# A nanobody against an Xre/MbcA/ParS antitoxin domain

The surface this nanobody covers is a largely helical face, with hydrophobic side chains set among charged ones and an extended N-terminal segment alongside. It belongs to an antitoxin Xre/MbcA/ParS toxin-binding domain-containing protein from Enterobacteriaceae.

Target: MIQTIRDSVLSKEEGEKIIRFLRVMSAAVEYFGNKAKAKEWLDKPSRALSYKKPIELISSESGAQTVLNLIGRMSYGVYS

Starting nanobody: QVQLVESGGGLVQPGGSLRLSCAASGFTSSIDLMAWFRQAPGKEREGVSWLAVDVGLGTYVDSVKDRFTISRHNANNTVYLQMNMLKPEDTAIYYCAAIVPISRYNFSNAEVYWGQGTQVTVSS

In silico complex, binder last:
């Protein structure tokens, strides 16, 4: 029997944690076009994140959204 | 046939360490995420740590940060969970999971595959 995140033993809350993690990873890889560059960025302290590593923020809903917003700003060239 | 096999569980004293392993085999599609979940008696299954396979980075729930480390074997689809400074509240059945996406636009339809679970008991 094939389970999906939506139709598995996971609660909605637990499923959403997985989904947002995947969204951040996908967004980073898409922006950099390169898995190695995405890894480097995710694992490196960022001035825009008060010198926290993006990977350390995405364990929470608010932290993951902050990282997604930052990637969005970089995509539109407003990051400096 | 798709298979996830956990190992490494056992009985350990508080403050001790254990290393869990999860070997994945039989997958024909790329696995995007390998994860560890746990379930204590009478509680819902909860996430512990998950690793983005393509990127090679993992994250952790707050209760295990700085104590647990998720890692991947370079040569195969084996993922480890190094558990240090174990506490009685870490007692649970630990499950390995593999997430195989169908679409990058709708992750809620990604397939989830589960291992059989391995018992971790932390007791003095």
């Amino acid at each position: 029997m094939i389970q999906t995140i939506r139709d598995s033993v996971l609660s909605k809350e637990e499923g959403e944690k997985i989904i947002r993690f995947l969204r951040v990873m996908s967004a980073a890889v898409e922006y950099f076009g390169n898995k190695a560059k995405a890894k480097e960025w995710l694992d490196k302290p960022s001035r825009a994140l008060s010198y926290k590593k993006p990977i350390e923020l995405i364990s929470s809903e608010s932290g993951a959204q902050t990282v997604l917003n930052l990637i969005g700003r970089m995509s539109y060239g407003v990051y400096s | 046939q798709v298979q996830l096999v956990e190992s490494g569980g056992g009985l350990v004293q508080p403050g001790g360490s254990l290393r869990l392993s999860c070997a994945a085999s039989g997958f024909t599609s790329s696995i995007d995420l390998m994860a560890w979940f746990r379930q204590a008696p009478g509680k819902e299954r909860e996430g512990v740590s998950w690793l983005a396979v393509d990127v090679g980075l993992g994250t952790y729930v707050d209760s295990v940060k700085d104590r647990f480390t998720i890692s991947r074997h370079n040569a195969n689809n084996t993922v480890y969970l190094q558990m240090n400074m174990l506490k009685p509240e870490d007692t649970a059945i630990y499950y390995c999971a593999a997430i195989v996406p169908i679409s990058r636009y709708n992750f809620s339809n990604a397939e989830v595959y589960w291992g059989q679970g391995t018992q971790v008991t932390v007791s003095s």

All structures and outcomes here are computed, and none has been tested experimentally. Numbering runs sequentially along each chain rather than by an antibody scheme. Each variant puts substitutions into the incumbent, the best nanobody so far, and is compared with it.

## 1. Positions 32, 54 and 57

With proline in place of CDR1 Asp32, and threonine and isoleucine in place of CDR2 Asp54 and Leu57, the variant is predicted to underperform the incumbent badly. Asp54 lies against target Lys35, and Leu57 against target Lys39, Leu42, Asp43 and Ile55. No reliable complex emerges to show which change matters.

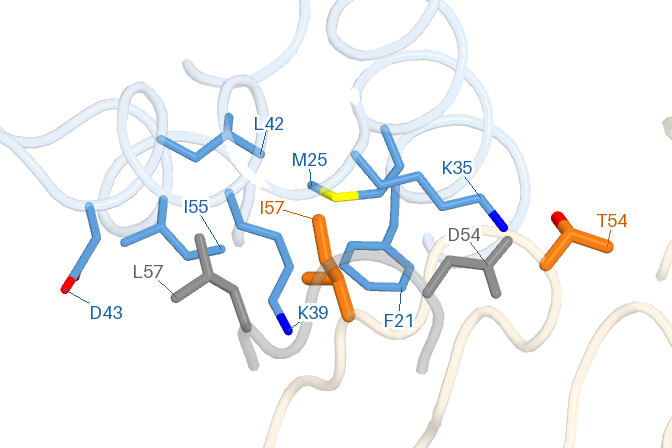
Isoleucine at 57 and threonine at 54 near target Lys35, Lys39 and Leu42, with old side chains gray, new ones orange and target residues blue. Here and below, any dashes link polar atoms that lie close in one sampled model; only those that persist from model to model count as bonds in the text.

## 2. Positions 51 and 54

With proline in place of Leu51 and tryptophan in place of Asp54, both in CDR2, predicted binding trails the incumbent's by far. The tryptophan extends to target Met25 and Lys39, but binder residues 52 and 55 leave Met25, and Leu57 leaves target Leu42. The bulky ring or the proline may distort the loop.

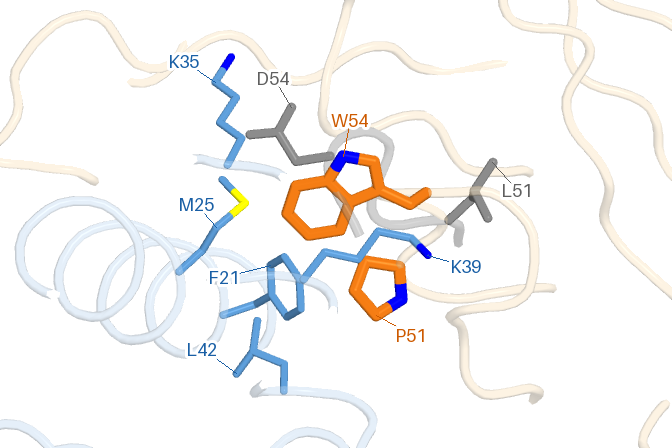
Tryptophan at 54 and proline at 51 near target Phe21, Met25 and Lys35, with the old binder laid onto the new pose.

## 3. Positions 104, 108 and 112

In CDR3, threonine in place of Arg104, leucine in place of Ser108 and asparagine in place of Val112 are predicted to lower affinity. Position 104 makes no lasting contact either way. Backbone hydrogen bonds from 108 to target Arg6 and from 112 to target Gln3 disappear, as does packing on target Ile5, and the nanobody shifts.

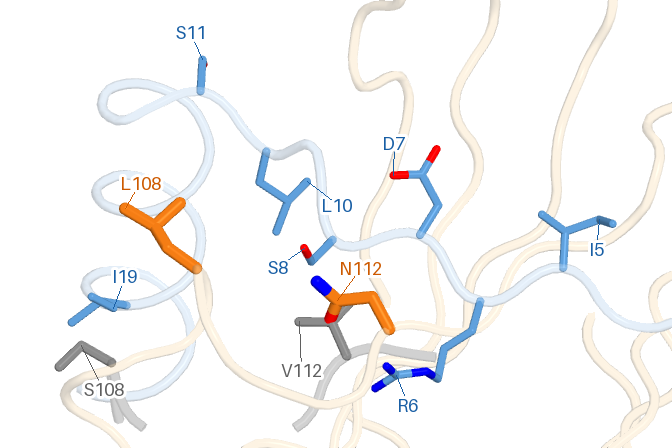
Asparagine at 112 and leucine at 108 near target Ile5, Arg6 and Leu10.

## 4. Positions 33, 50 and 111

With threonine in place of Leu33, phenylalanine in place of Trp50 and threonine in place of Glu111, the modelled hold is neither firmer nor looser. Positions 33 and 50 both stay on target Phe21, though 33 releases target Leu22 and 50 trades target Lys17 for Ile18. Position 111 leaves target Ile2. Smaller side chains seem tolerable around Phe21, but the incumbent stays.

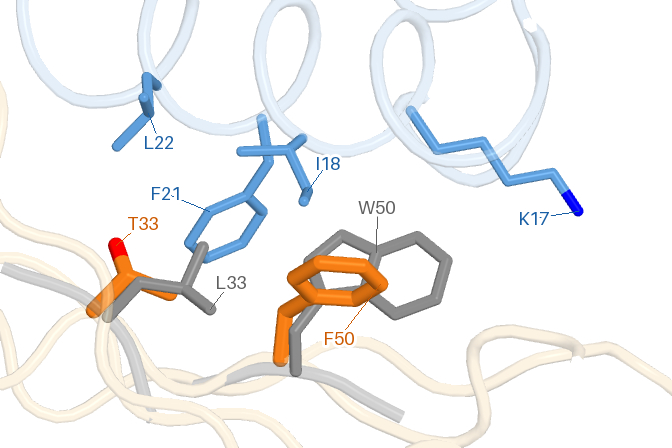
Phenylalanine at 50 and threonine at 33 near target Ile18, Phe21 and Leu22.

## 5. Positions 32, 33 and 109

Given histidine in place of Asp32, tryptophan in place of Leu33 and glutamine in place of Asn109, the variant ranks far below the incumbent in prediction. It finds no dependable pose. Of the original residues, only Leu33 makes substantial contact, on target Phe21 and Leu22, where tryptophan may be too large.

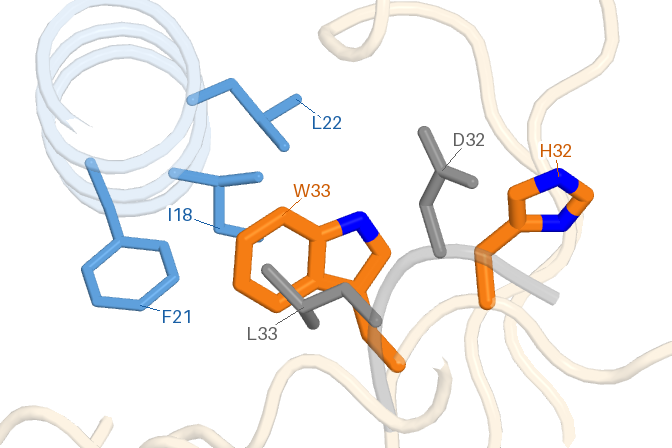
Tryptophan at 33 and histidine at 32 near target Phe21 and Leu22.

## 6. Positions 56, 105 and 110

With aspartate in place of Gly56, aspartate in place of Tyr105 and phenylalanine in place of Ala110, predicted binding surpasses the incumbent's. Where glycine only grazed target Lys39, Asp56 forms a salt bridge and a backbone hydrogen bond. Phe110 keeps target Ile5, reaches Leu22 and moves its backbone bond from Ile5 to Thr4. Position 105 stays uninvolved. Charge pairing and added hydrophobic burial may both help, and all three substitutions carry forward.

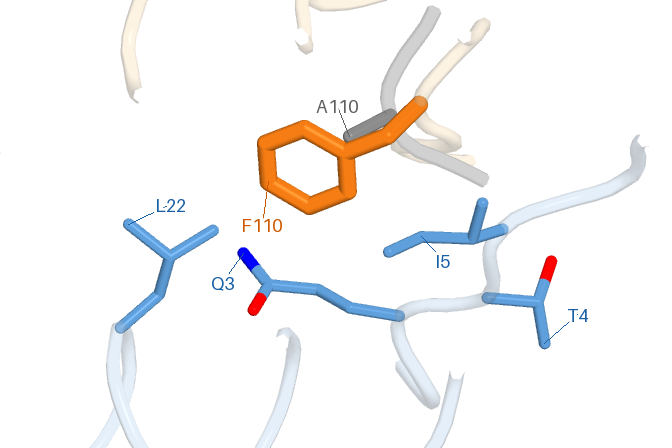
Phenylalanine at 110 near target Thr4, Ile5 and Leu22.

## 7. Positions 56, 109 and 110

Glutamine in place of Asp56, serine in place of Asn109 and glutamine in place of Phe110 are expected to reduce affinity. Neutral Gln56 gives up both bonds to target Lys39, and Ser109 drops a hydrogen bond to target Thr4. Gln110 still touches target Ile5 and Leu22, but an amide probably suits them less well.

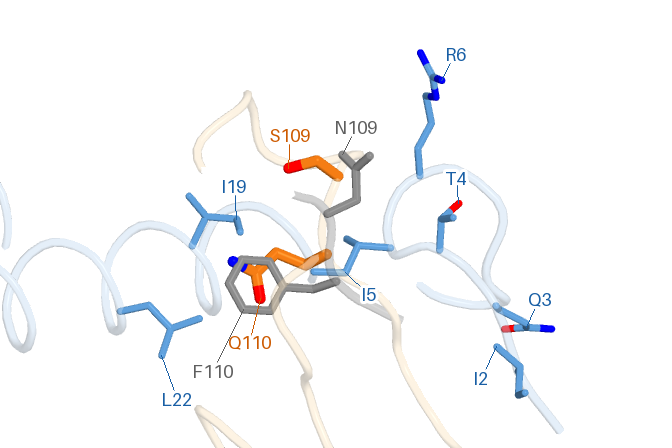
Glutamine at 110 and serine at 109 near target Thr4, Ile5 and Leu22.

## 8. Positions 52 and 101

With serine in place of Ala52 and arginine in place of Pro101, the modelled hold is firmer, and both are kept. Serine sits on target Phe21 and Met25 as alanine did. Arginine reaches target Leu22, which proline did not, perhaps using its aliphatic stem. Binder Phe107 also settles on Leu22, and Glu111 forms a salt bridge with target Arg6.

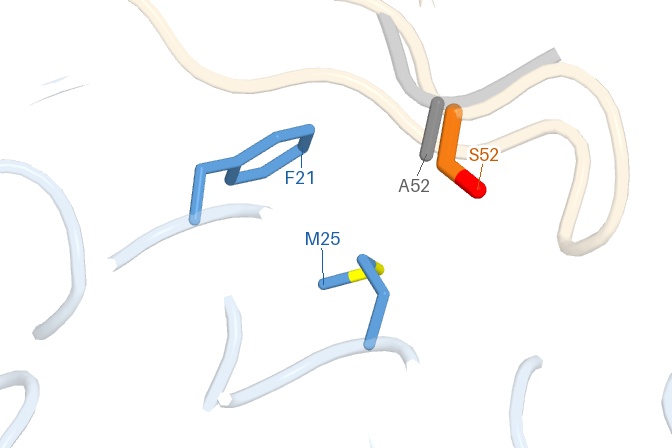
Serine at 52 near target Phe21 and Met25.

## 9. Positions 32, 52 and 108

With valine in place of Asp32, threonine in place of Ser52 and arginine in place of Ser108, the variant is predicted to fall far short of the incumbent. Val32 gains target Leu22, Thr52 keeps its partners, and 108 remains marginal. However, binder Arg101 leaves Leu22, and backbone hydrogen bonds to target Glu14 and Lys39 go. The branched side chains may crowd their neighbours.

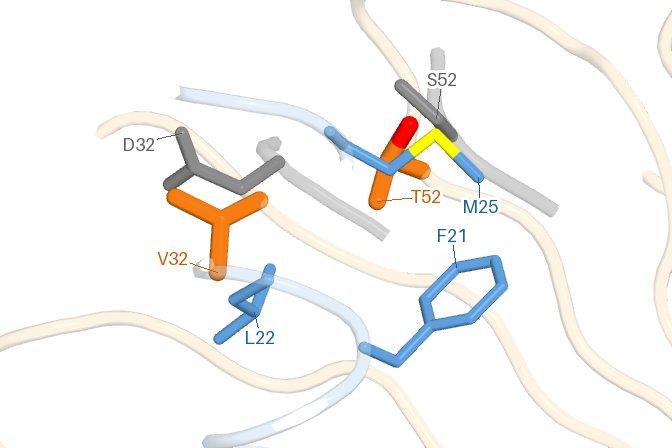
Threonine at 52 and valine at 32 near target Phe21, Leu22 and Met25.

## 10. Positions 58 and 112

With tyrosine in place of Gly58 and asparagine in place of Val112, computed binding lags far behind the incumbent's. Like glycine, the tyrosine only brushes target Phe21 and Ile55. Asn112 loses valine's packing on target Asp7, and binder Asp56 loses its backbone bond to target Lys39. These changes hardly explain so large a drop.

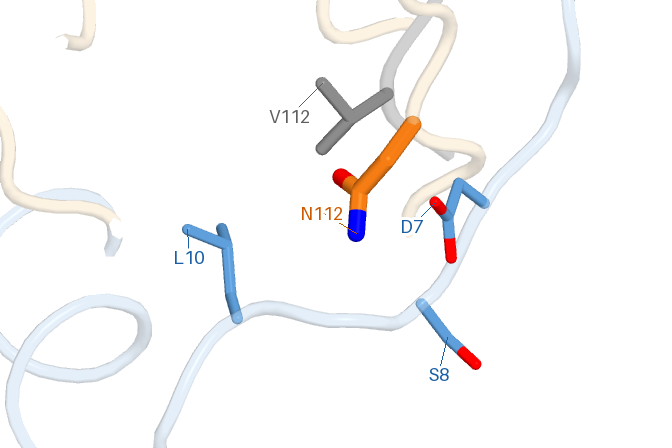
Asparagine at 112 near target Asp7, Ser8 and Leu10.

## 11. Positions 55, 57 and 112

Glutamate in place of Val55, valine in place of Leu57 and histidine in place of Val112 sharply lower predicted affinity. No trustworthy complex forms. Binder Val55 normally rests on target Met25 and Lys39, so putting a charge there while shortening 57 plausibly undermines CDR2's hydrophobic footing.

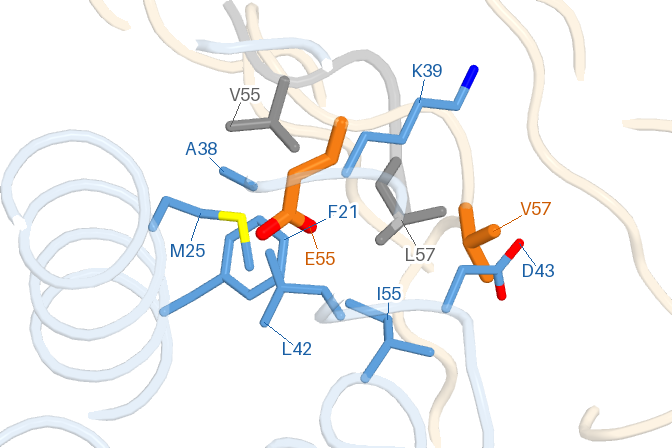
Glutamate at 55 and valine at 57, laid onto the earlier pose near target Met25, Lys39 and Leu42.

## 12. Positions 52, 55 and 112

With glutamate in place of Ser52, aspartate in place of Val55 and lysine in place of Val112, the predicted hold is much looser. The pose is unresolved. Although lysine might complement target Asp7, both carboxylates would face target Met25, where shedding their water is probably costly.

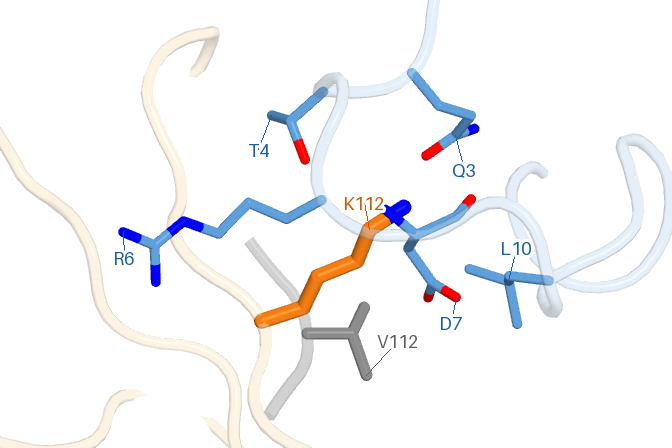
Lysine at 112, laid onto the earlier pose near target Arg6, Asp7 and Leu10.

## 13. Positions 54, 57 and 110

Carrying leucine in place of Asp54, valine in place of Leu57 and tyrosine in place of Phe110, the variant is predicted to do far worse than the incumbent. Leu54 adds target Val29 but offers Lys35 no countercharge. The shorter Val57 touches target Met25 and misses Leu42 and Asp43. Phe110 now lies on target Leu10, Ile18 and Ile19, and tyrosine loses Ile18. Any of these could contribute.

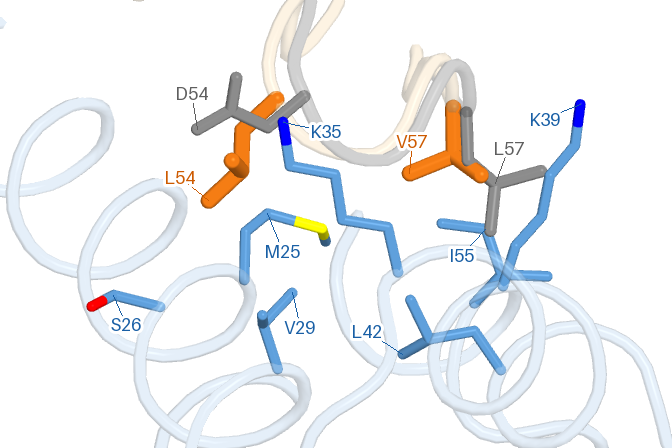
Valine at 57 and leucine at 54 near target Val29, Lys35 and Leu42.

## 14. Positions 55, 57 and 108

With alanine in place of Val55 and arginine in place of both Leu57 and Ser108, modelled binding falls well below the incumbent's. The nanobody docks differently: 55 and 57 lose their partners, and the once marginal 108 lands on target Ile55. Trimming valine and bringing a positive charge toward target Lys39 may unseat CDR2.

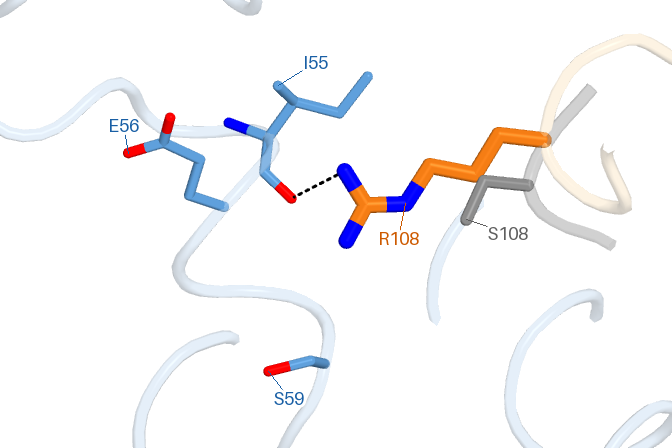
Arginine at 108 near target Ile55, Glu56 and Ser59, with the old binder laid onto the new pose.

## 15. Positions 33 and 109

Tryptophan in place of Leu33 and leucine in place of Asn109 are predicted to cost much affinity. No convincing pose remains. Asn109 only skims target Thr4, and variant 5 also carried Trp33, so crowding at target Phe21 and Leu22 is the likelier cause.

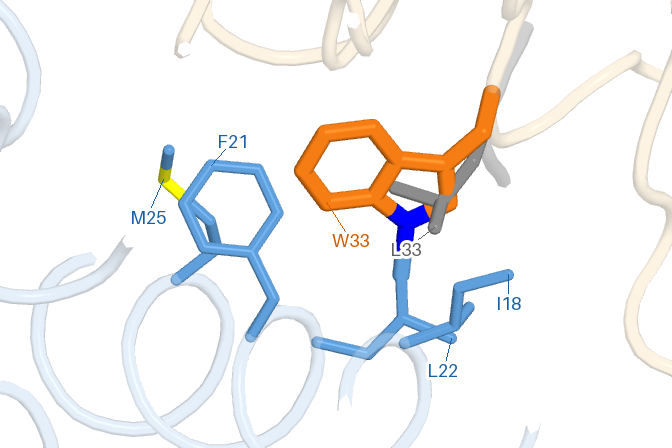
Tryptophan at 33 near target Ile18, Phe21 and Leu22.

## 16. Positions 33 and 102

With glutamate in place of Leu33 and alanine in place of Ile102, the computed hold is far looser. The complex cannot be placed reliably. Ile102 has no persistent target contact, which points to the charge introduced against hydrophobic target Phe21 and Leu22.

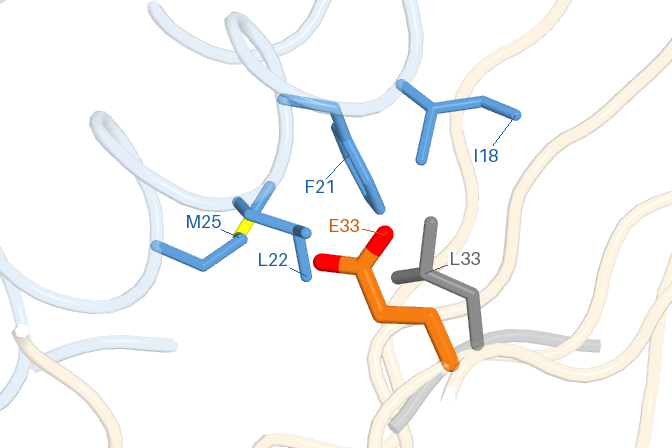
Glutamate at 33 near target Phe21, Leu22 and Met25.

## 17. Positions 33, 58 and 102

With isoleucine in place of Leu33, alanine in place of Gly58 and leucine in place of Ile102, the variant is predicted to outperform the incumbent, and all three are retained. Ile33 keeps target Phe21 and Leu22, while 58 stays peripheral and 102 uninvolved. Binder Asp56 now also packs against target Lys39, and Thr59 against target Ile58. CDR2 may sit more snugly, though no single substitution can be credited.

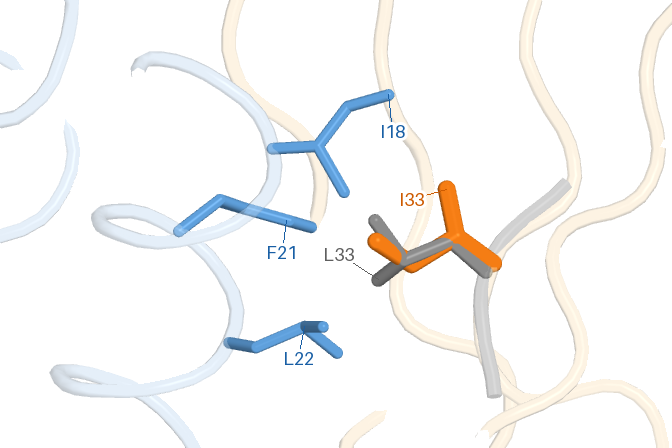
Isoleucine at 33 near target Ile18, Phe21 and Leu22.

## 18. Positions 32 and 107

With phenylalanine in place of Asp32 and isoleucine in place of Phe107, predicted binding trails the incumbent's. Ile107 keeps target Leu22 and Arg23 but falls short of Ser26. Phe32 gains Leu22 while binder Arg101 loses it, as with valine in variant 9, suggesting competition for that surface.

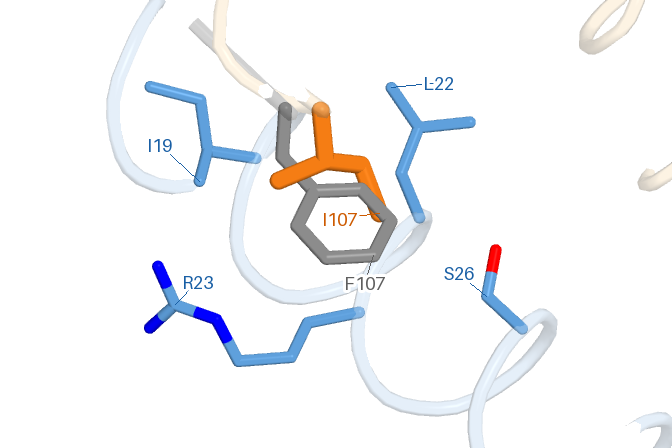
Isoleucine at 107 near target Leu22, Arg23 and Ser26.

## What the target asks of a binder

The best design is variant 17, which has a confidently modelled interface and is predicted to bind far better than the starting nanobody.

Final nanobody: QVQLVESGGGLVQPGGSLRLSCAASGFTSSIDIMAWFRQAPGKEREGVSWLSVDVDLATYVDSVKDRFTISRHNANNTVYLQMNMLKPEDTAIYYCAAIVRLSRDNFSNFEVYWGQGTQVTVSS

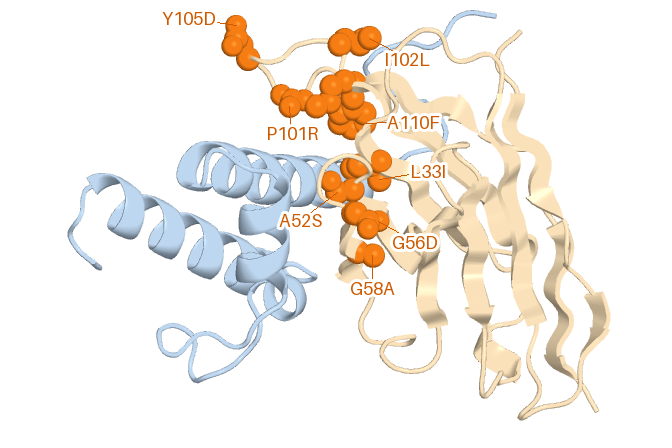
The final complex, with the target pale blue, the binder pale orange and side chains that differ from the start as orange spheres.

Since substitutions always come in groups, each preference is an inference. The predictions favor covering target Phe21, Leu22 and Met25 with a medium aliphatic residue at binder position 33, an aromatic at 50, a small residue at 52 and valine at 55. Leucine at 57 reaches target Leu42 and Ile55, and aspartates at 54 and 56 pair with target Lys35 and Lys39.

In CDR3, they favor arginine at 101 and phenylalanine at 107 over target Leu22, and phenylalanine at 110 on target Leu10, Ile18 and Ile19. Framework Phe37, Arg45 and Trp114 cover target Val9 and Leu10 and are never varied.

The predictions disfavor tryptophan at 33, acidic residues at 33, 52 or 55, hydrophobic residues at 32, polar residues at 112, and every tested replacement of Asp54 or Leu57.